Substitutions in a minibinder designed against ClpS

The target was the ATP-dependent Clp protease adaptor ClpS from the Terrabacteria group.

Target sequence: MYNVMLWNDDHNDMAEVVMALMTVCHLGAQAAASVMLQAHKAGKAVAKTSPLEHAEMYRDGLESKGLTATIEPV

Starting minibinder, 75 residues: SERLRELLEFLELLQTLIRQLRRRIRRAEQSGDADEEELEAKKRFLRQLQRMAARTRRQIAAVESGRDPEDENNQ

Folding the sequences together gives this model.
């Protein structure tokens, strides 16, 4: 299992980040808003936890939206 | 209370998102470059955020009054 980490950034407004989390990671609006808030407050947040192949897909999708994302083992 | 603090912080976030999304919708309408499907999706998301903010305000009011059924502070 891998954590998909979203990192805080200064280049996108928060509404864009929430929309990306909803479309790429399939989070509901409340969950996506919570992930974005945590990343804003703490510098990073777990967007999703999944097996490696799915985690790579989520990371790549978030990066395609201009966000900074990494994966790391749980 | 920590629950009240968390709710207030979440409400502030929702208000920020609403303000940012309204601005993006206005710019899209004015630019003439708007994809109608994308614009409508943003408007649906705005309505979701507004409903979430209303719900959060009700939760804050319930916590402040001691009527929130999930509030287990029994002093």
């Amino acid at each position: 299992m891998y954590n998909v980490m979203l990192w805080n950034d200064d280049h996108n407004d928060m509404a864009e980040v929430v929309m990306a989390l909803m479309t790429v990671c399939h989070l509901g609006a409340q969950a996506a808003a919570s992930v974005m808030l945590q990343a804003h407050k703490a510098g990073k947040a777990v967007a999703k936890t999944s097996p490696l192949e799915h985690a790579e897909m989520y990371r790549d999708g978030l990066e395609s939206k201009g966000l900074t994302a990494t994966i790391e083992p749980v | 209370s920590e629950r009240l603090r968390e709710l207030l912080e979440f409400l502030e976030l929702l208000q920020t998102l609403i303000r940012q999304l309204r601005r993006r919708i206005r710019r899209a309408e004015q630019s003439g470059d708007a994809d109608e499907e994308e614009l409508e999706a943003k408007k649906r998301f705005l309505r979701q955020l507004q409903r979430m903010a209303a719900r959060t305000r009700r939760q804050i009011a319930a916590v402040e009054s001691g009527r929130d059924p999930e509030d287990e502070n029994n002093q």

All structures and binding outcomes below were computed rather than measured, and await experimental confirmation.

Trial 1 introduced F10L, L17A and K42Y into the starting binder. On its first helix, Phe10 had touched target Gln30 and Ala33, and Leu17 had rested against Met14, Ala15 and Val18; on its second, Lys42 had contacted target Met19. The variant ranked far worse than the start and could not be placed reliably on ClpS. Shortening Leu17 probably left a hydrophobic patch uncovered, although the other substitutions may have contributed.

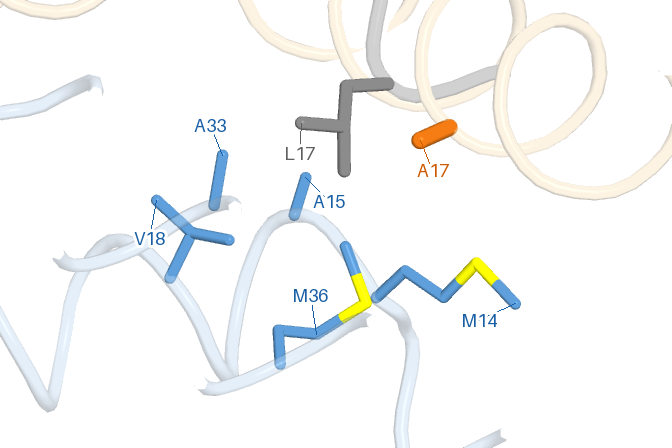
Binder L17A near target Met14, Ala15 and Val18, with the old side chain gray, the new one orange and target residues blue. Here and below, any dashes link polar atoms that lie close in one sampled model; the text follows the consensus of the predictions, so the two can differ.

Trial 2 paired K42H, at the lysine touching target Met19, with R57K, at a position without steady target contact. Computed binding went down sharply from the start. Binder His42 kept the Met19 contact and hydrogen-bonded to target Glu16, while binder Gln20 lost its contact with target Asp13. These modest changes did not explain so large a drop.

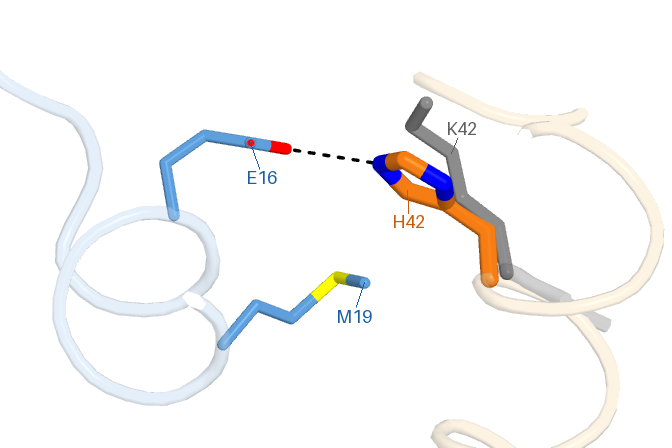
Binder K42H beside target Glu16 and Met19.

In trial 3, L13F and L17Y made two binder leucines aromatic. Leu13 had lain against target Ala33, Met36 and Leu37, and Leu17 against Met14, Ala15 and Val18. The pair was predicted to be very damaging to the starting design. No dependable complex emerged, perhaps because tyrosine was too bulky and polar for the space that Leu17 had filled.

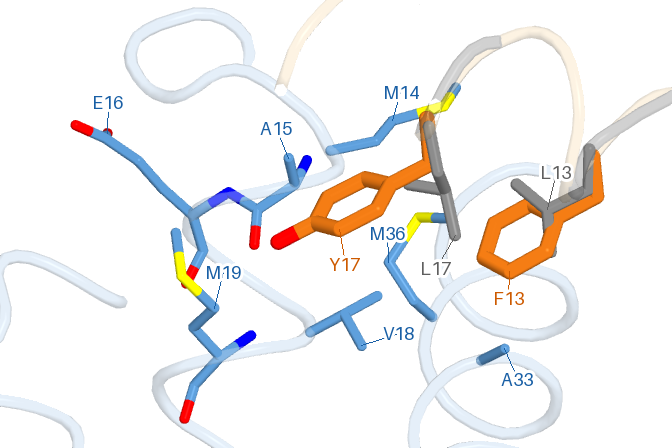
Binder L17Y and L13F, overlaid on the earlier design's pose, near target Met14, Val18 and Met36.

Trial 4 changed the same hydrophobic pair through L13P and L17Q, and added R24L at an arginine salt-bridged to target Asp13 and Glu16. It ranked far worse than the start, with no trustworthy binding arrangement. Proline could have distorted the helix, glutamine brought a polar amide to a nonpolar patch, and leucine could not form salt bridges.

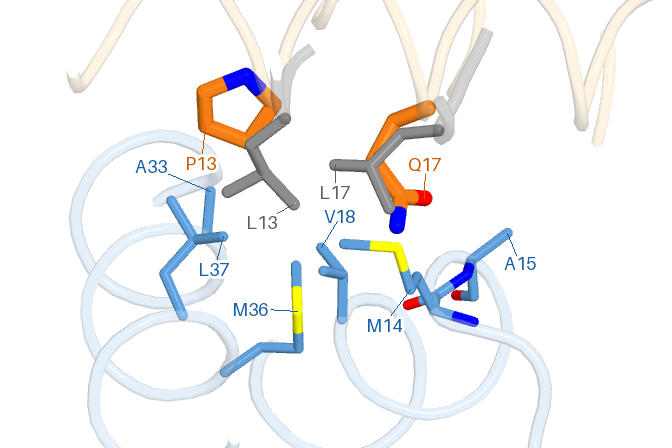
Binder L17Q and L13P facing target Met14, Val18, Ala33 and Leu37.

Trial 5 combined E12A, L13F and R24K. Binder Glu12 had made no steady contact, Leu13 had touched target Ala33, Met36 and Leu37, and Arg24 had paired with Asp13 and Glu16. The variant ranked better and became the best design so far. Phe13 retained the leucine's partners and also reached target Met14, Lys24 preserved the salt bridges, and Ala12 stayed out of contact. Fuller hydrophobic coverage by the ring was the likeliest benefit, though it was not tested alone.

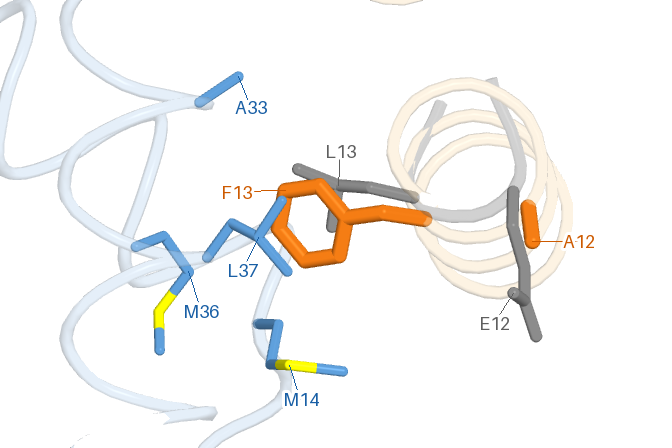
Binder L13F and E12A with target Met14, Ala33, Met36 and Leu37.

Trial 6 applied E9L and F10L to this new design, in which Glu9 formed a salt bridge with target Lys41 and Phe10 touched target Ala33. The substitutions were predicted to be tolerated, leaving the rank about the same, and were not kept. Leu9 made no steady contact, Leu10 met target Leu37, binder Phe45 gained target Ala29, and binder Lys24 lay less closely against target Asp13. The Lys41 salt bridge seemed dispensable, or else the new nonpolar contacts offset its loss.

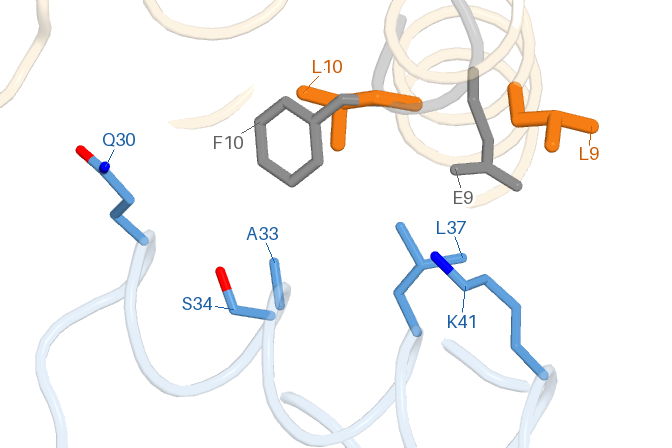
Binder F10L and E9L near target Ala33, Leu37 and Lys41.

Trial 7 comprised F10N, L17W and Q48H. Binder Phe10 had contacted target Ala33, Leu17 the patch around Val18, and Gln48 target Ala29. Computed binding fell far below that of the best design so far, and the binder's placement became uncertain. Tryptophan may have overfilled the site of Leu17, while asparagine removed hydrophobic surface nearby.

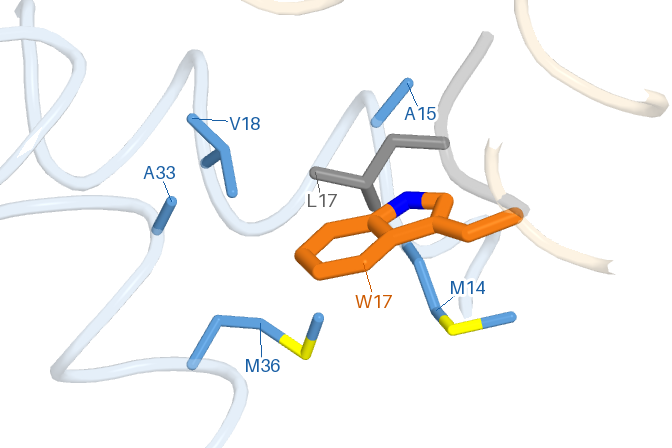
Binder L17W among target Met14, Ala15, Val18, Ala33 and Met36.

Trial 8 made K42R, R44F and D68L. Of the original binder residues, only Lys42 had steadily touched the target, at Met19. Computed binding was essentially unchanged, and the variant was set aside. Arg42 kept Met19 and formed a salt bridge with target Glu16, and binder Phe45 gained target Ala15. However, binder Lys24 lost its own bridge to Glu16, binder Glu38 came near that like charge, and Leu17 lost target Val18, so gains and losses plausibly cancelled.

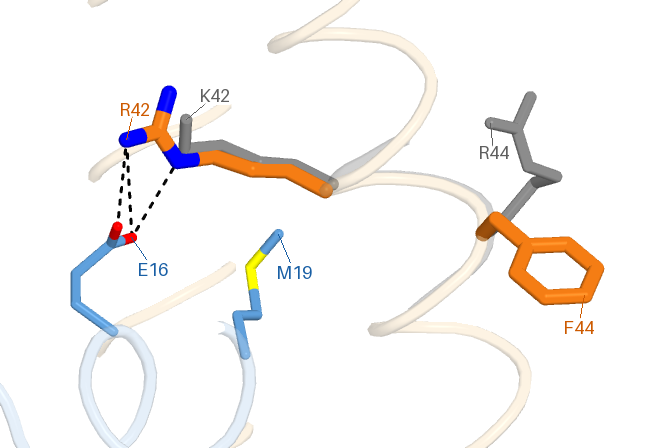
Binder K42R and R44F with target Glu16 and Met19.

In trial 9, F45Y altered a binder ring lying against target Val18, Met19 and Met22, and R55M replaced an arginine hydrogen-bonded to target Gln30. Together they were expected to hurt binding severely. Tyr45 kept the ring's contacts and added target Ala29, whereas Met55 had no steady partner. Either the lost hydrogen bond or a hydroxyl in nonpolar surroundings could have been responsible.

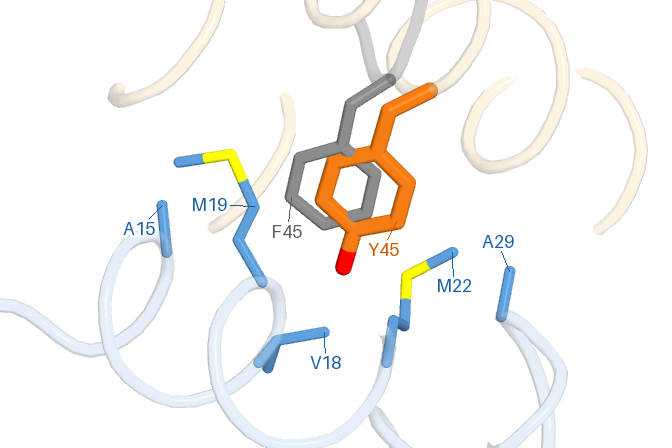
Binder F45Y against target Val18, Met19, Met22 and Ala29.

Trial 10 joined L21Y to K42R. Binder Leu21 had only grazed target Ala15 and Met19, and Lys42 had touched Met19. The result ranked far worse than the best design so far. Tyr21 settled against both target residues and binder Phe45 gained Ala15, but Arg42 had no steady contact. Binder Leu17 lost target Val18, and binder Gln20 lost its contact with Asp13 and its hydrogen bond to the Met14 backbone. The added ring may have wedged its neighbors away from ClpS.

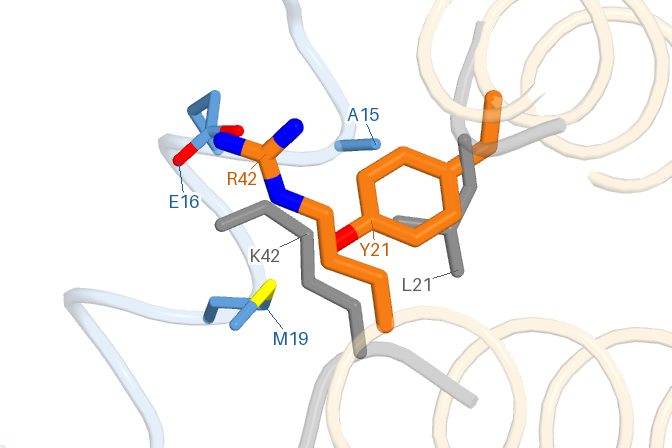
Binder L21Y and K42R near target Ala15, Glu16 and Met19.

Trial 11 tested T16L, F45W and Q48M. Binder Thr16 had brushed target Met14, Phe45 had covered Val18, Met19 and Met22, and Gln48 had met Ala29. This combination was predicted to be highly damaging, and no reliable complex was obtained. Tryptophan was possibly too large for the site of Phe45, but its effect could not be separated from the others.

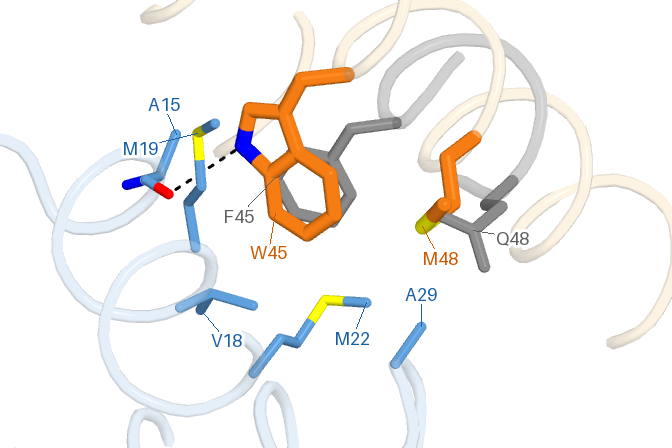
Binder F45W and Q48M facing target Val18, Met19, Met22 and Ala29.

Trial 12 introduced F13H and Q20H. Binder Phe13 had spanned target Met14, Ala33, Met36 and Leu37, while Gln20 had touched target Asp13 and hydrogen-bonded to the backbone of Met14 and Ala15. Computed binding went down steeply, leaving the orientation unresolved. Histidine probably offered less hydrophobic surface than phenylalanine and may not have matched the hydrogen-bonding geometry of glutamine.

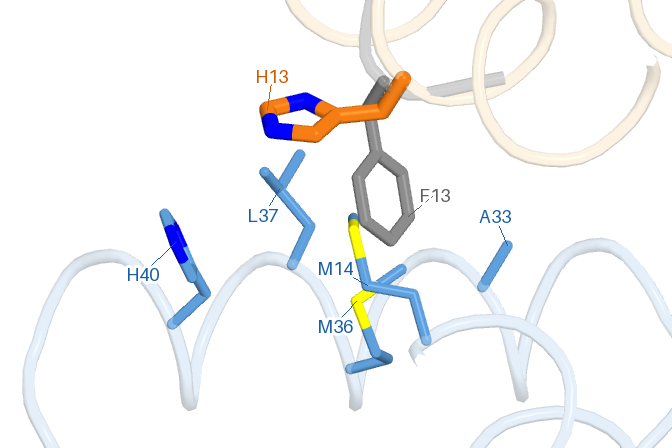
Binder F13H near target Met14, Met36, Leu37 and His40.

Trial 13 coupled L21N, at the leucine skimming target Ala15 and Met19, with K42R, at the lysine against Met19. The pair was predicted to be advantageous and was carried forward. Asn21 remained in marginal contact, and Arg42 held Met19 while forming a salt bridge with target Glu16; binder Lys24 lost its bridges to Asp13 and Glu16. Since trial 10 differed only at position 21, asparagine suited that position better than tyrosine, perhaps by leaving room for Arg42 to reach the target.

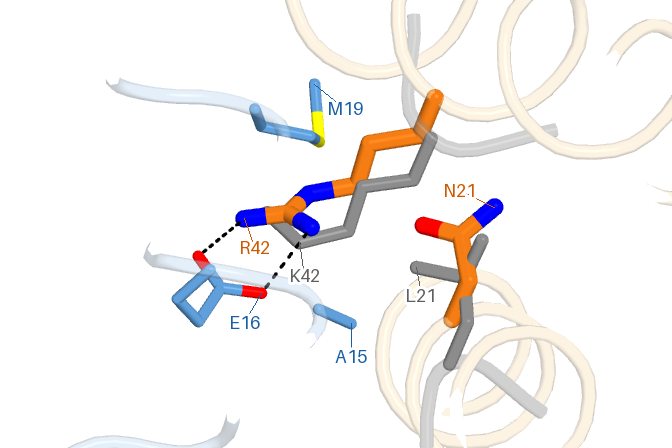
Binder K42R and L21N beside target Ala15, Glu16 and Met19.

Trial 14 made F13W and K24R in the updated binder, where Phe13 touched target Met14, Ala33, Met36 and Leu37, and Lys24 lay against target Glu16. It ranked far worse. Trp13 retained only Met14 and Leu37, although Arg24 restored salt bridges to Asp13 and Glu16. A poor fit of the larger ring apparently outweighed any benefit from the charge pairs.

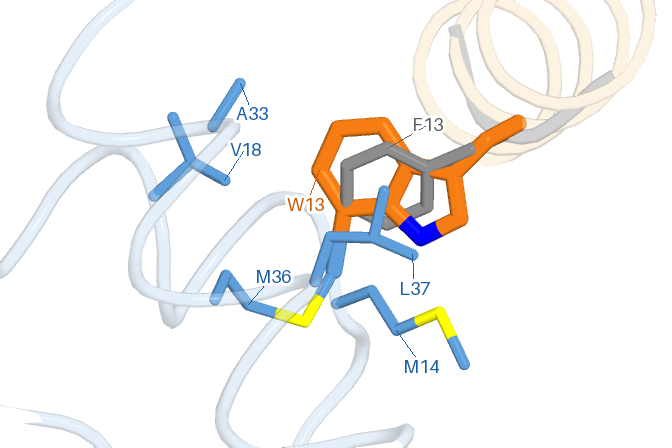
Binder F13W with target Met14, Ala33, Met36 and Leu37.

In trial 15, F13L and L17F exchanged two binder residues that shared target Met14, with Phe13 extending toward Leu37 and Leu17 toward Val18. The exchange was expected to hurt greatly, and it yielded no well-defined complex. Because leucine at position 13 had supported an interface in the starting design, crowding by Phe17 was the more likely cause.

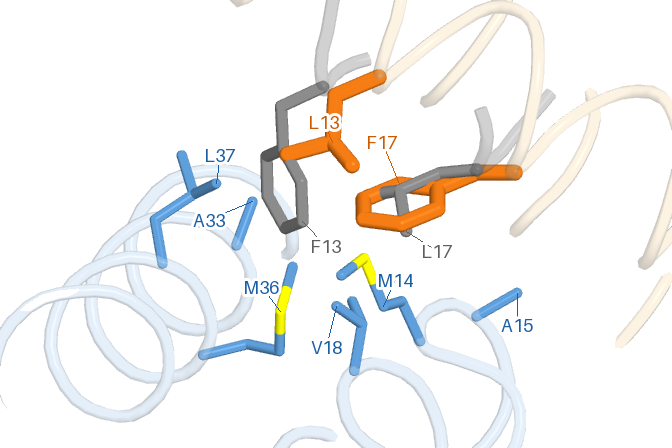
Binder L17F and F13L near target Met14, Val18, Met36 and Leu37.

Trial 16 combined E2R, at a binder position with no steady contact, and R42H, at the arginine engaging target Glu16 and Met19. Computed binding went up, making this the best design so far. Arg2 stayed out of contact, while His42 lay against both target residues and hydrogen-bonded to Glu16. The compact ring may have fitted more snugly, though the charge reversal at position 2 could also have mattered. His42 had accompanied a large drop in trial 2, so any benefit probably depended on the surrounding sequence.

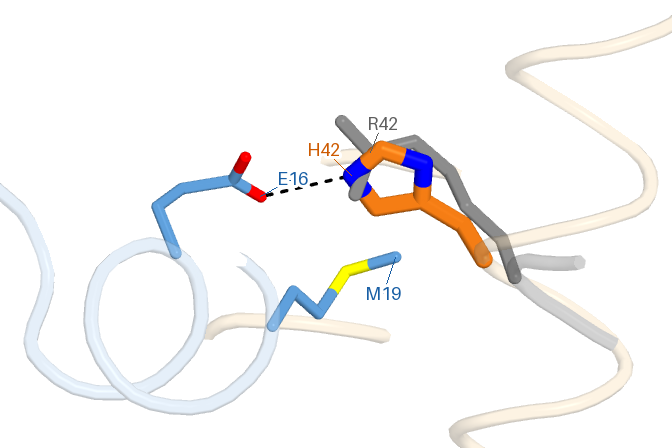
Binder R42H beside target Glu16 and Met19.

Trial 17 applied E9R and F13M to that design. Binder Glu9 had paired with target Lys41, and Phe13 had covered Met14, Ala33, Met36 and Leu37. The variant ranked far worse and lacked a credible docked position. Arginine may have been repelled by Lys41, and flexible methionine may have replaced the broad ring poorly.

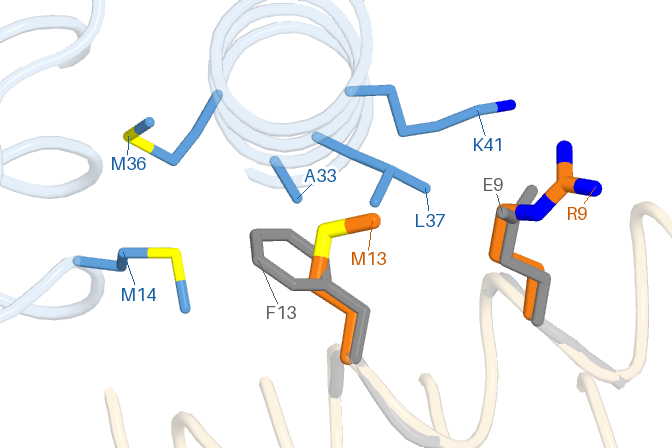
Binder F13M and E9R, overlaid on the earlier design's pose, near target Met14, Leu37 and Lys41.

Trial 18 introduced E9K at the binder's partner for target Lys41, and F10V at the ring touching target Gln30 and Ala33. Relative to the best design so far, the pair was predicted to be severely damaging, and the mode of binding was unclear. Leucines had been tolerated at both positions, which suggested charge repulsion at position 9, or valine's shorter reach and lower helix propensity at position 10.

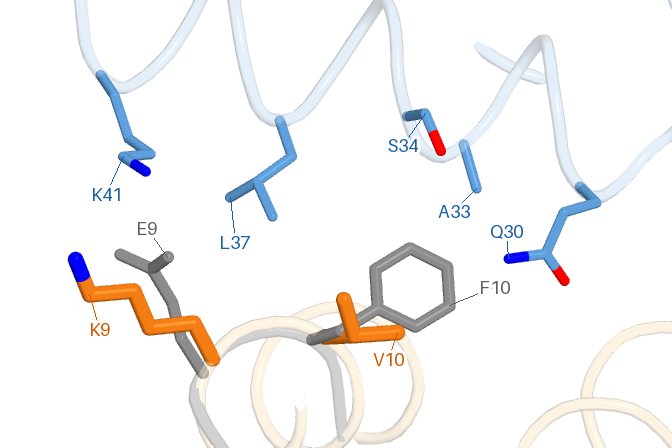
Binder F10V and E9K, overlaid on the earlier design's pose, near target Gln30, Ala33 and Lys41.

The best design overall came from trial 16 and carried E2R, E12A, L13F, L21N, R24K and K42H relative to the start. It ranked far better than the starting design, and its interface was predicted with confidence.

Final sequence: SRRLRELLEFLAFLQTLIRQNRRKIRRAEQSGDADEEELEAHKRFLRQLQRMAARTRRQIAAVESGRDPEDENNQ

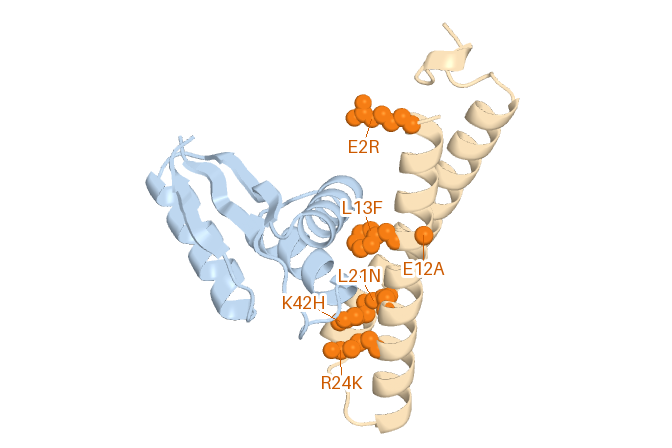
The final complex, with ClpS pale blue, the binder pale orange and side chains that differ from the start as orange spheres.

The predictions favored a binder with a closely fitted hydrophobic center: Phe13 over target Met14, Ala33, Met36 and Leu37; Leu17 against Met14, Ala15 and Val18; and Phe45 over Ala15, Val18, Met19 and Met22. Binder Phe10, Gln48 and Met52 extended this surface across target Ala29, Gln30 and Ala33. At the polar edge, the preferred design used Gln20 to hydrogen-bond to the target backbone, Arg23 to pair with target Asp13, and Lys24 and His42 to meet target Glu16. Position 42 accepted a hydrogen-bond donor that could also lie against target Met19, and the best-ranked designs had a compact asparagine at position 21.

The predictions disfavored variants with a smaller, polar or aromatic replacement for binder Leu17, tryptophan, histidine, methionine or proline at position 13, tyrosine at position 21, larger rings at position 45, or a positive charge at position 9 opposite target Lys41. Because substitutions were made in groups, most of these preferences remained inferences, but together they pointed to fit mattering more than added bulk or extra salt bridges.